The binder covers a patch of β-strands and neighbouring proline-rich loop on its target, an acetyltransferase from Brachybacterium. Nonpolar and charged side chains lie side by side on this surface.

Target sequence: MSDPRDPRPSQRPGWAPFLTPGTRVVVRHAIDREASPGGESMTDALGTVVAADADTITIMTRRGEVSVLRGLVLATKEVPPAPVRRHRDDPR

Starting minibinder, 66 residues: DEYYYWVAILDEDEEDDEDAQVDVTLVVRTGNNWTILDSKIMTKSEAKEQFGLSDDDFNGPFFKAR

Modelled complex:
Amino acid sequence: MSDPRDPRPSQRPGWAPFLTPGTRVVVRHAIDREASPGGESMTDALGTVVAADADTITIMTRRGEVSVLRGLVLATKEVPPAPVRRHRDDPR
Amino acid sequence: DEYYYWVAILDEDEEDDEDAQVDVTLVVRTGNNWTILDSKIMTKSEAKEQFGLSDDDFNGPFFKAR
Repeated sequence: MSDPRDPRPSQRPGWAPFLTPGTRVVVRHAIDREASPGGESMTDALGTVVAADADTITIMTRRGEVSVLRGLVLATKEVPPAPVRRHRDDPR
Repeated sequence: DEYYYWVAILDEDEEDDEDAQVDVTLVVRTGNNWTILDSKIMTKSEAKEQFGLSDDDFNGPFFKAR
């Protein structure tokens, strides 16, 4: 797996500012297609940045902490706080 | 210009619910640079109608362009 379709994900200047601890983000990152349940080559991690070092970004998600290698990050964006509306099927 | 939608489900508990809140972000790629043009929060159902998105646009991790 030495030649992915995305030649330069680390050169996307719009994602670096959102890697500050305490920022709520969605990080789209590459994953091993053969290890993924649906054959996906990328996935989104939604949560709050808890740590970011030179090689790794750690995000606290609802499923626990997720650590992503910076070289695998394809895109990030800041998102609003989590909504509290989990029961939208109430009729009115 | 190459236009992409980045759709993210904001409430992971309801990601397969048509009323789940999603963040629809329109981006444009120019070379190796990405620029966010607009970001809106709506329901999954509203996003399908407003932007012509399909179920695959919400189930896959890929960027899609319109």

All structures here are computed, and the effect of each replacement is inferred from a predicted interface rather than measured. Each mutant is made from, and compared with, the best design so far, called the parent sequence. Target residues are labelled as such; all others are the binder's.

## Mutant 1

Q: E14 rests against target R86, W34 lies on target R12, and N32 grazes that same R12. Can I order E14→F + N32→Y + W34→E without worrying about losing binding?

A: Yes, predicted binding holds about steady, and the parent sequence stays. The binder shifts, F14 finds no lasting partner, and A8 leaves target V26. The original arginine contacts seem dispensable.

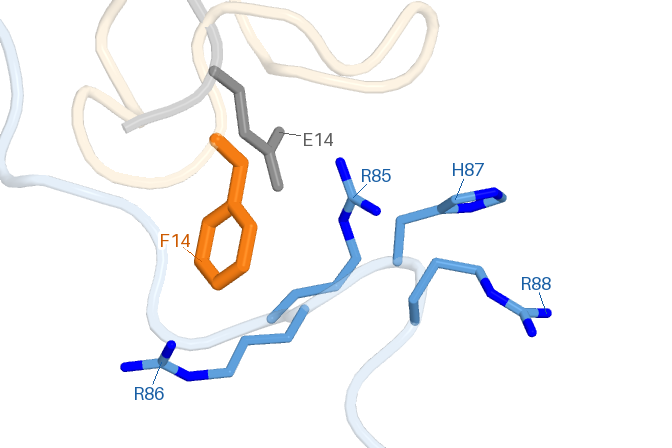
E14→F near target R85 and R86, with the old side chain gray, the new one orange and target residues blue. In every panel, a dashed line is a polar contact in that particular model; some don't hold up in repeat predictions, and the text doesn't count them.

## Mutant 2

Q: Loop residue L10 sits against target V79 and P80. Does L10→W strengthen or weaken the complex?

A: It weakens the modelled complex, leaving no reliable placement for the binder. Tryptophan is probably too bulky for a space that suits leucine.

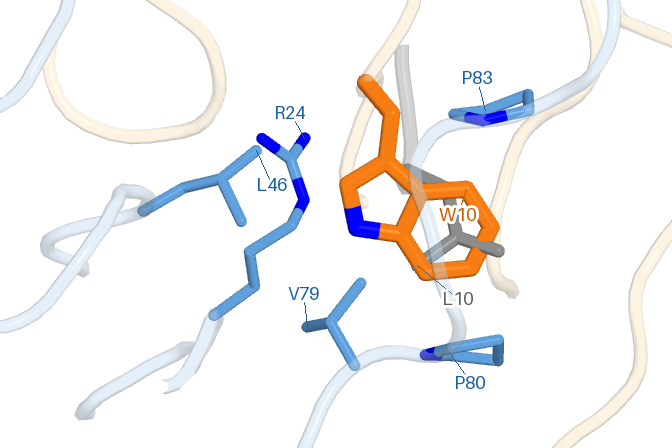
L10→W among target R24, L46, V79 and P80.

## Mutant 3

Q: On strand 1, W6 lies across target V26, R28, A75, T76 and K77; on strand 3, I41 meets target P80. Does W6→Q + I41→M bind more tightly or more loosely than the parent sequence?

A: More loosely, by prediction, and its position becomes uncertain. Losing the broad tryptophan ring is a plausible cause, though M41 may contribute.

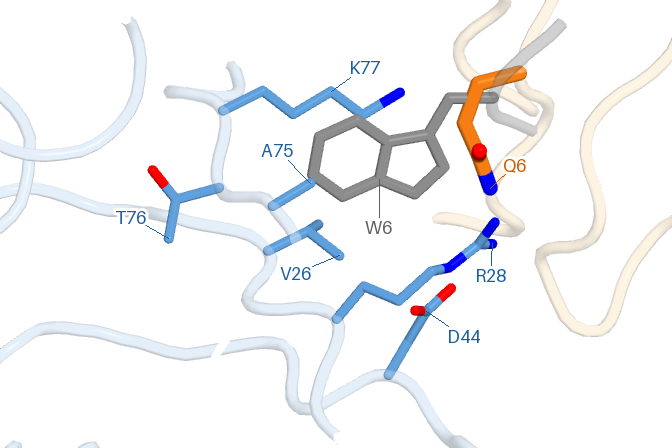
W6→Q, overlaid on the earlier pose, near target V26, R28 and K77.

## Mutant 4

Q: W6 spans the target's strands, W34 meets target R12, and D19 has no regular partner. Is the interaction likely to be reinforced by W6→T + D19→E + W34→D?

A: No, it is predicted to be undermined, and no clear binding arrangement emerges. Mutant 1 tolerates an acid at position 34, so suspicion falls on threonine's inability to cover the surface beneath W6.

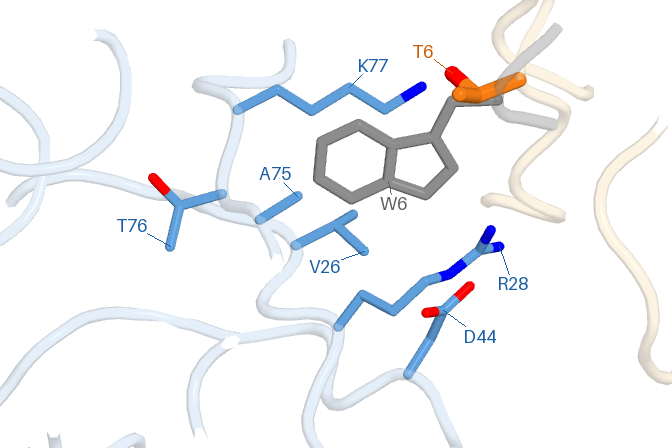
W6→T, overlaid on the earlier pose, near target V26, R28 and K77.

## Mutant 5

Q: D11 touches target P83, D13 forms a salt bridge with target R62, T25 hydrogen-bonds to target K77, and N32 grazes target R12. Is D11→Y + D13→Y + T25→D + N32→Y expected to increase affinity?

A: No, a decrease is expected. The binder cannot be placed reliably, perhaps because several polar contacts are disturbed at once.

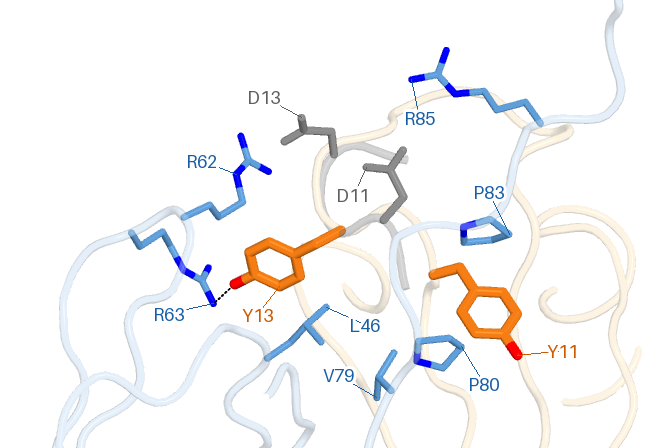
D11→Y + D13→Y near target R62, P83 and R85.

## Mutant 6

Q: The small A8 on strand 1 touches target V26. Can I order A8→N without risking binding?

A: Yes, predicted binding improves greatly, and this becomes the parent sequence. N8 still touches target V26 and adds hydrogen bonds to target D44 and K77. An amide both donates and accepts hydrogen bonds, which probably explains its fit between an acid and a lysine. Elsewhere, E14 gains a salt bridge to target R85, and D23 meets target V79.

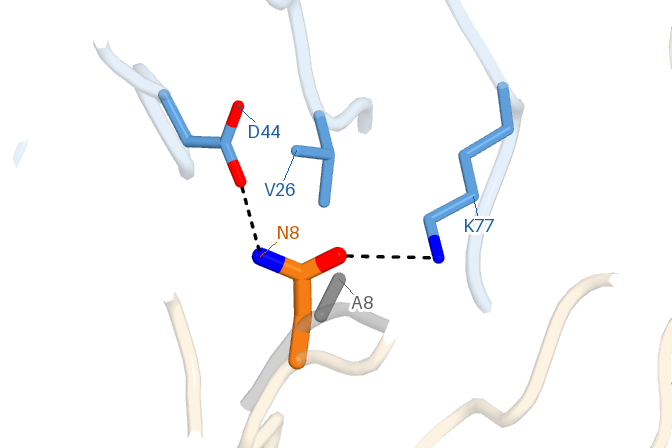
A8→N beside target V26, D44 and K77.

## Mutant 7

Q: N8 bridges target D44 and K77, T25 bonds to the same lysine, and D13 now only brushes target R62. Does N8→R + D13→E + T25→Q strengthen or weaken the complex?

A: It greatly weakens the predicted complex, whose geometry becomes uncertain. Longer side chains at 8 and 25 may overshoot their partners, and arginine would bring positive charge beside target K77.

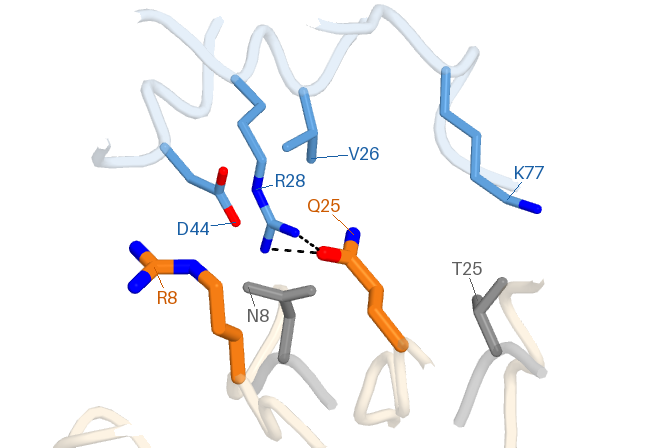
N8→R + T25→Q near target V26, D44 and K77.

## Mutant 8

Q: D23 on strand 2 pairs with target K77 and touches target V79, N33 brushes target Q11, and I41 meets target P80. Does D23→A + N33→G + I41→L bind more tightly or more loosely?

A: More loosely, in the prediction. L41 keeps its contact, but A23 hardly reaches target K77, and L10 comes off target P80. The missing salt bridge is a likely contributor.

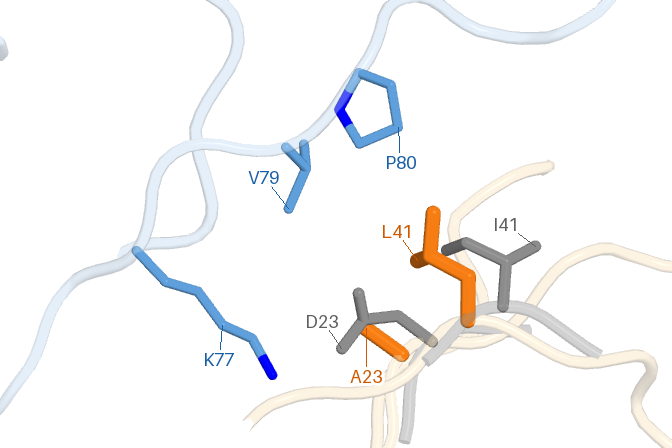
D23→A + I41→L beside target K77, V79 and P80.

## Mutant 9

Q: N8 bonds to target D44 and K77, while L26 and K40 make no lasting target contact. Is the interaction likely to be reinforced by N8→A + L26→Q + K40→E?

A: No, the modelled interaction is undermined. A8 touches target V26 but lacks the amide's hydrogen bonds, the probable cause given mutant 6. E12 also loses a backbone bond to target R62, while Q21 gains contact with target P83 and D23 a backbone bond to target K77.

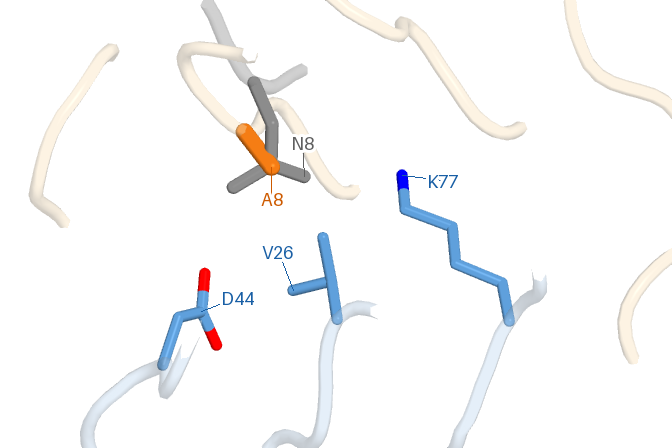
N8→A beside target V26, D44 and K77.

## Mutant 10

Q: N8 and D23 both engage target K77, and loop residue E12 lies against target L46 and R62. Is N8→Q + E12→F + D23→R expected to increase affinity?

A: No, a large decrease is expected, with no dependable pose. R23 may repel target K77, and glutamine may hold its amide too far out, but neither is tested alone.

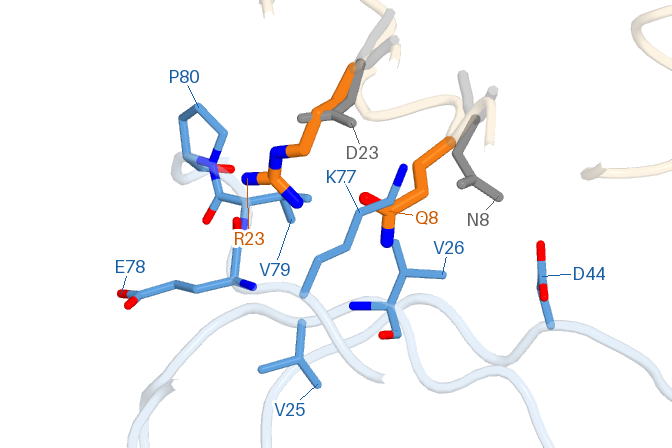
N8→Q + D23→R, overlaid on the earlier pose, near target D44, K77 and V79.

## Mutant 11

Q: W6 and N8 both hydrogen-bond to target D44, Q21 skims target P80, P81 and P83, and D23 pairs with target K77. Can I order W6→F + N8→E + Q21→L + D23→E without losing binding?

A: No, predicted binding drops sharply, and the binder's placement is unclear. Phenylalanine lacks tryptophan's ring NH and glutamate is negatively charged, so target D44 may lose its partners and face repulsion instead.

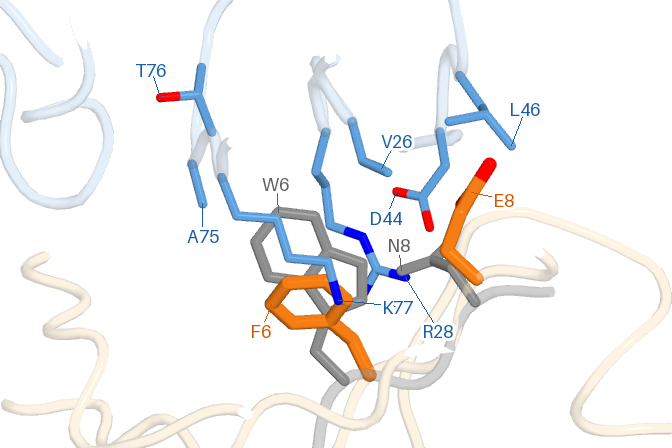
W6→F + N8→E, overlaid on the earlier pose, near target V26, D44 and K77.

## Mutant 12

Q: E14 pairs with target R85, and E15 brushes target R62. On strand 3, W34 skims target L74 and A75, and I36 touches target K77. Does E14→A + E15→P + W34→Y + I36→P strengthen or weaken the complex?

A: It strengthens the predicted complex, and all four replacements carry forward. Y34 rests on target L74 and forms a backbone-to-backbone hydrogen bond with it, while the other three touch little or nothing. That strand pairing may help, as may stiffening by the prolines.

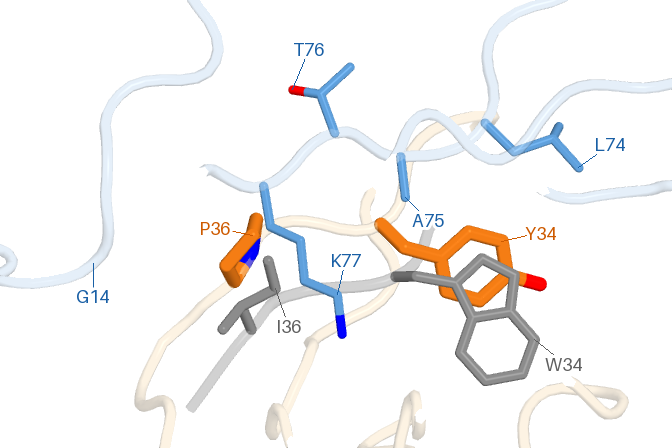
W34→Y + I36→P near target L74, A75 and K77.

## Mutant 13

Q: E49, in the helix, has no regular target partner. Does E49→R bind more tightly or more loosely?

A: Neither; predicted binding is about the same, and the parent sequence stays. R49 also sits clear of the target, which probably makes the charge reversal harmless.

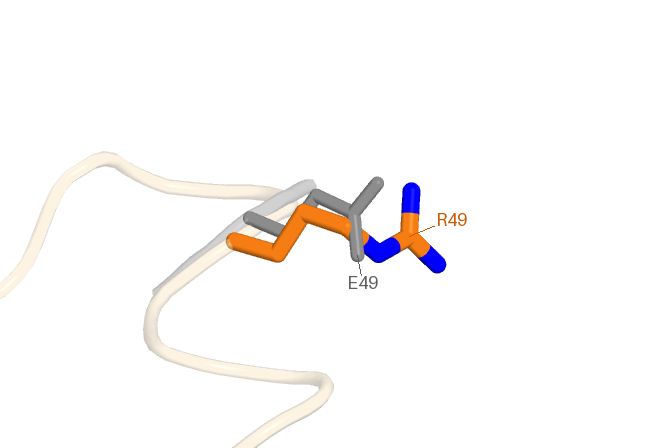
E49→R, with no target residue near enough to draw.

## Mutant 14

Q: N8 and T25 bond to target K77, L10 contacts target R24 and V79, and F62 lies on target R28 and M42. Is the interaction likely to be reinforced by N8→D + L10→K + T25→D + F62→Y?

A: No, it is predicted to suffer badly, leaving no trustworthy pose. Like charges may be responsible, with D8 near target D44 and K10 near target R24.

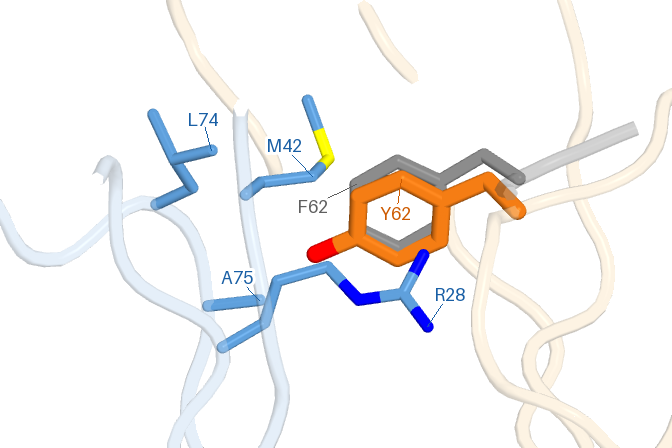
F62→Y, overlaid on the earlier pose, near target R28 and M42.

## Mutant 15

Q: I41 touches target P80, whereas D1 and K40 have no steady partner. Is D1→S + K40→V + I41→V expected to increase affinity?

A: Yes, an increase is expected, and this becomes the parent sequence. V41 keeps the contact, and N33 now meets target P13. The contacts explain little, though valine's preference for β-strands may steady strand 3.

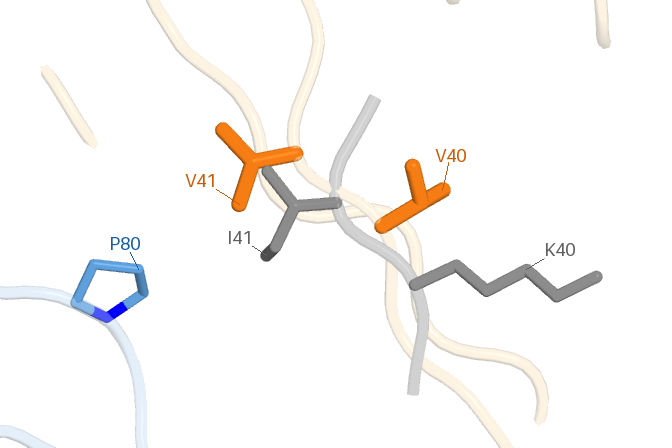
K40→V + I41→V with target P80.

## Mutant 16

Q: Q21 rests on target P83, Y34 pairs with target L74, N32 brushes that leucine, and E49 is off the interface. Can I order Q21→E + N32→D + Y34→W + E49→R without risking binding?

A: No, predicted binding drops. E21 keeps its contact, but D32 has none, and W34 only skims target L74 and A75. The lost backbone bond at position 34 is a plausible cause.

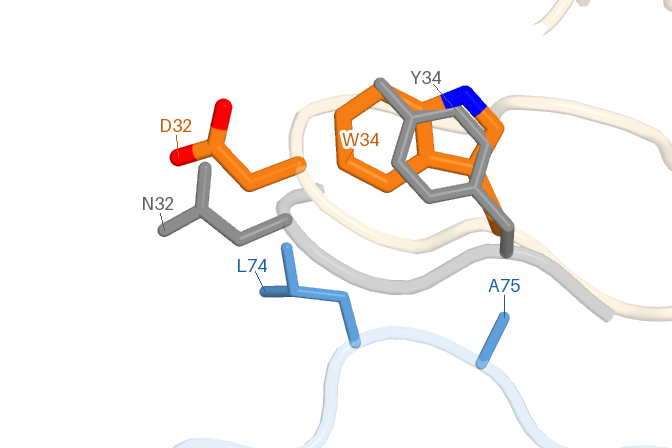
N32→D + Y34→W near target L74 and A75.

## Mutant 17

Q: Neither V7 on strand 1 nor loop residue D13 now has a steady target contact. Does V7→P + D13→Y strengthen or weaken the complex?

A: It strengthens the modelled complex, and both replacements are kept. Y13 lies against target R62, while P7 stays off the target. P61 gains contact with target E40, and F63 takes over from F62 on target R28. An aromatic ring suits arginine's flat end, but Y13 also appears in the unsuccessful mutant 5, so context or P7 may matter.

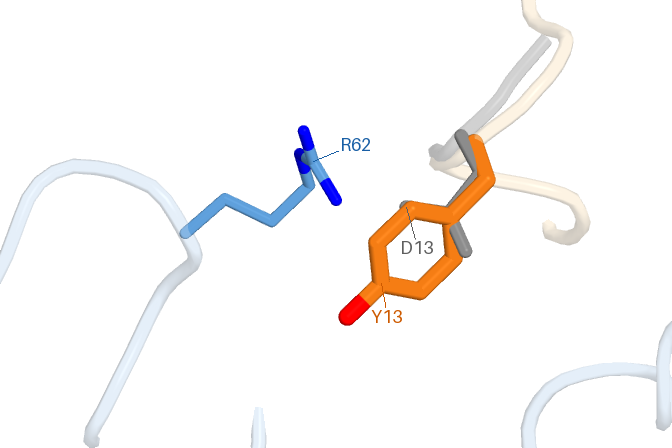
D13→Y beside target R62.

## Mutant 18

Q: L10 sits on target V79 and P80, D11 and E12 form salt bridges with target R85 and R24 respectively, and T35 grazes target P4. Does L10→D + D11→Q + E12→F + T35→L bind more tightly or more loosely?

A: Far more loosely, by prediction, with no settled placement. The loop probably suffers from losing both its nonpolar anchor and its charge pairs.

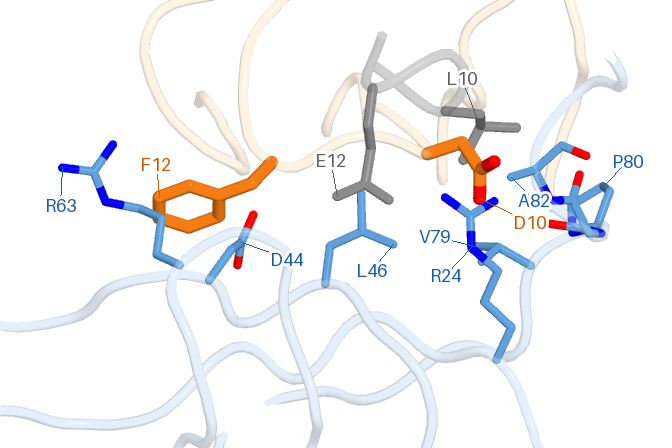
L10→D + E12→F, overlaid on the earlier pose, near target R24, L46, V79 and P80.

## Mutant 19

Q: In the C-terminal loop, F63 lies against target R28, which F62 only brushes. Is the interaction likely to be reinforced by F62→Q + F63→Q?

A: No, the predicted interaction is severely undermined. Q62 hydrogen-bonds to target E40, but P61 leaves that residue, Q63 scarcely reaches target R28, and G60 loses its backbone bond to that arginine. The rings probably hold this loop in position.

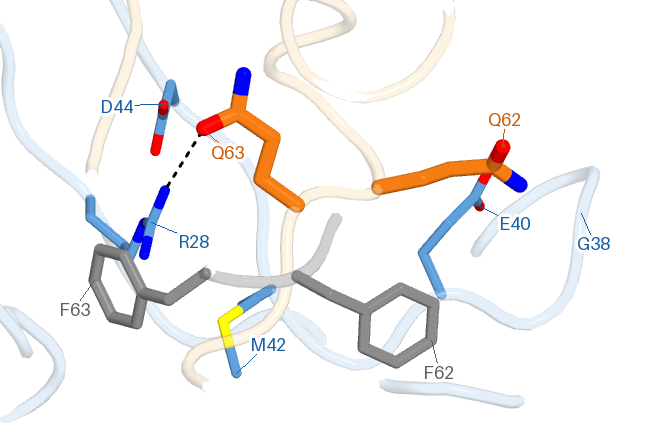
F62→Q + F63→Q near target R28, E40 and M42, with the old binder overlaid on the new pose.

## The best design

Mutant 17 is the best overall, with predicted binding far better than the starting design's. It carries D1→S + V7→P + A8→N + D13→Y + E14→A + E15→P + W34→Y + I36→P + K40→V + I41→V.

Final sequence: SEYYYWPNILDEYAPDDEDAQVDVTLVVRTGNNYTPLDSVVMTKSEAKEQFGLSDDDFNGPFFKAR

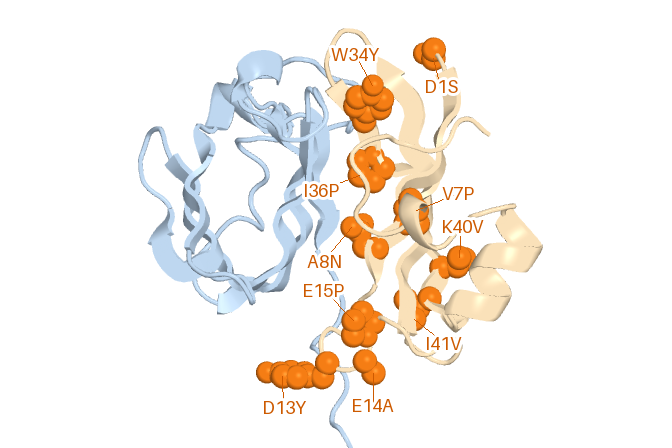
The final complex, with the target pale blue, the binder pale orange and side chains that differ from the start as orange spheres.

## What this target wants

The predictions favor a core of W6, spread across the target's strands, and N8, bridging target D44 and K77. Asparagine at 8 is the only gain traced to a single replacement. The acidic D23 and short, polar T25 complete the network around target K77.

Around this core, they favor leucine at 10 against target V79 and P80, and acids at 11 and 12 facing target R85 and R24. Mutants with several replacements also support tyrosine at 13 on target R62, tyrosine at 34 pairing its backbone with target L74, valine at 41 on target P80, and phenylalanines at 62 and 63 near target R28.

They disfavor a smaller residue at 6, longer or charged ones at 8, bulk or charge at 10, loss of the acid at 23, and loss of both rings at 62 and 63. Apart from tryptophan at 10, these cautions rest on combined replacements, so each position's share remains uncertain.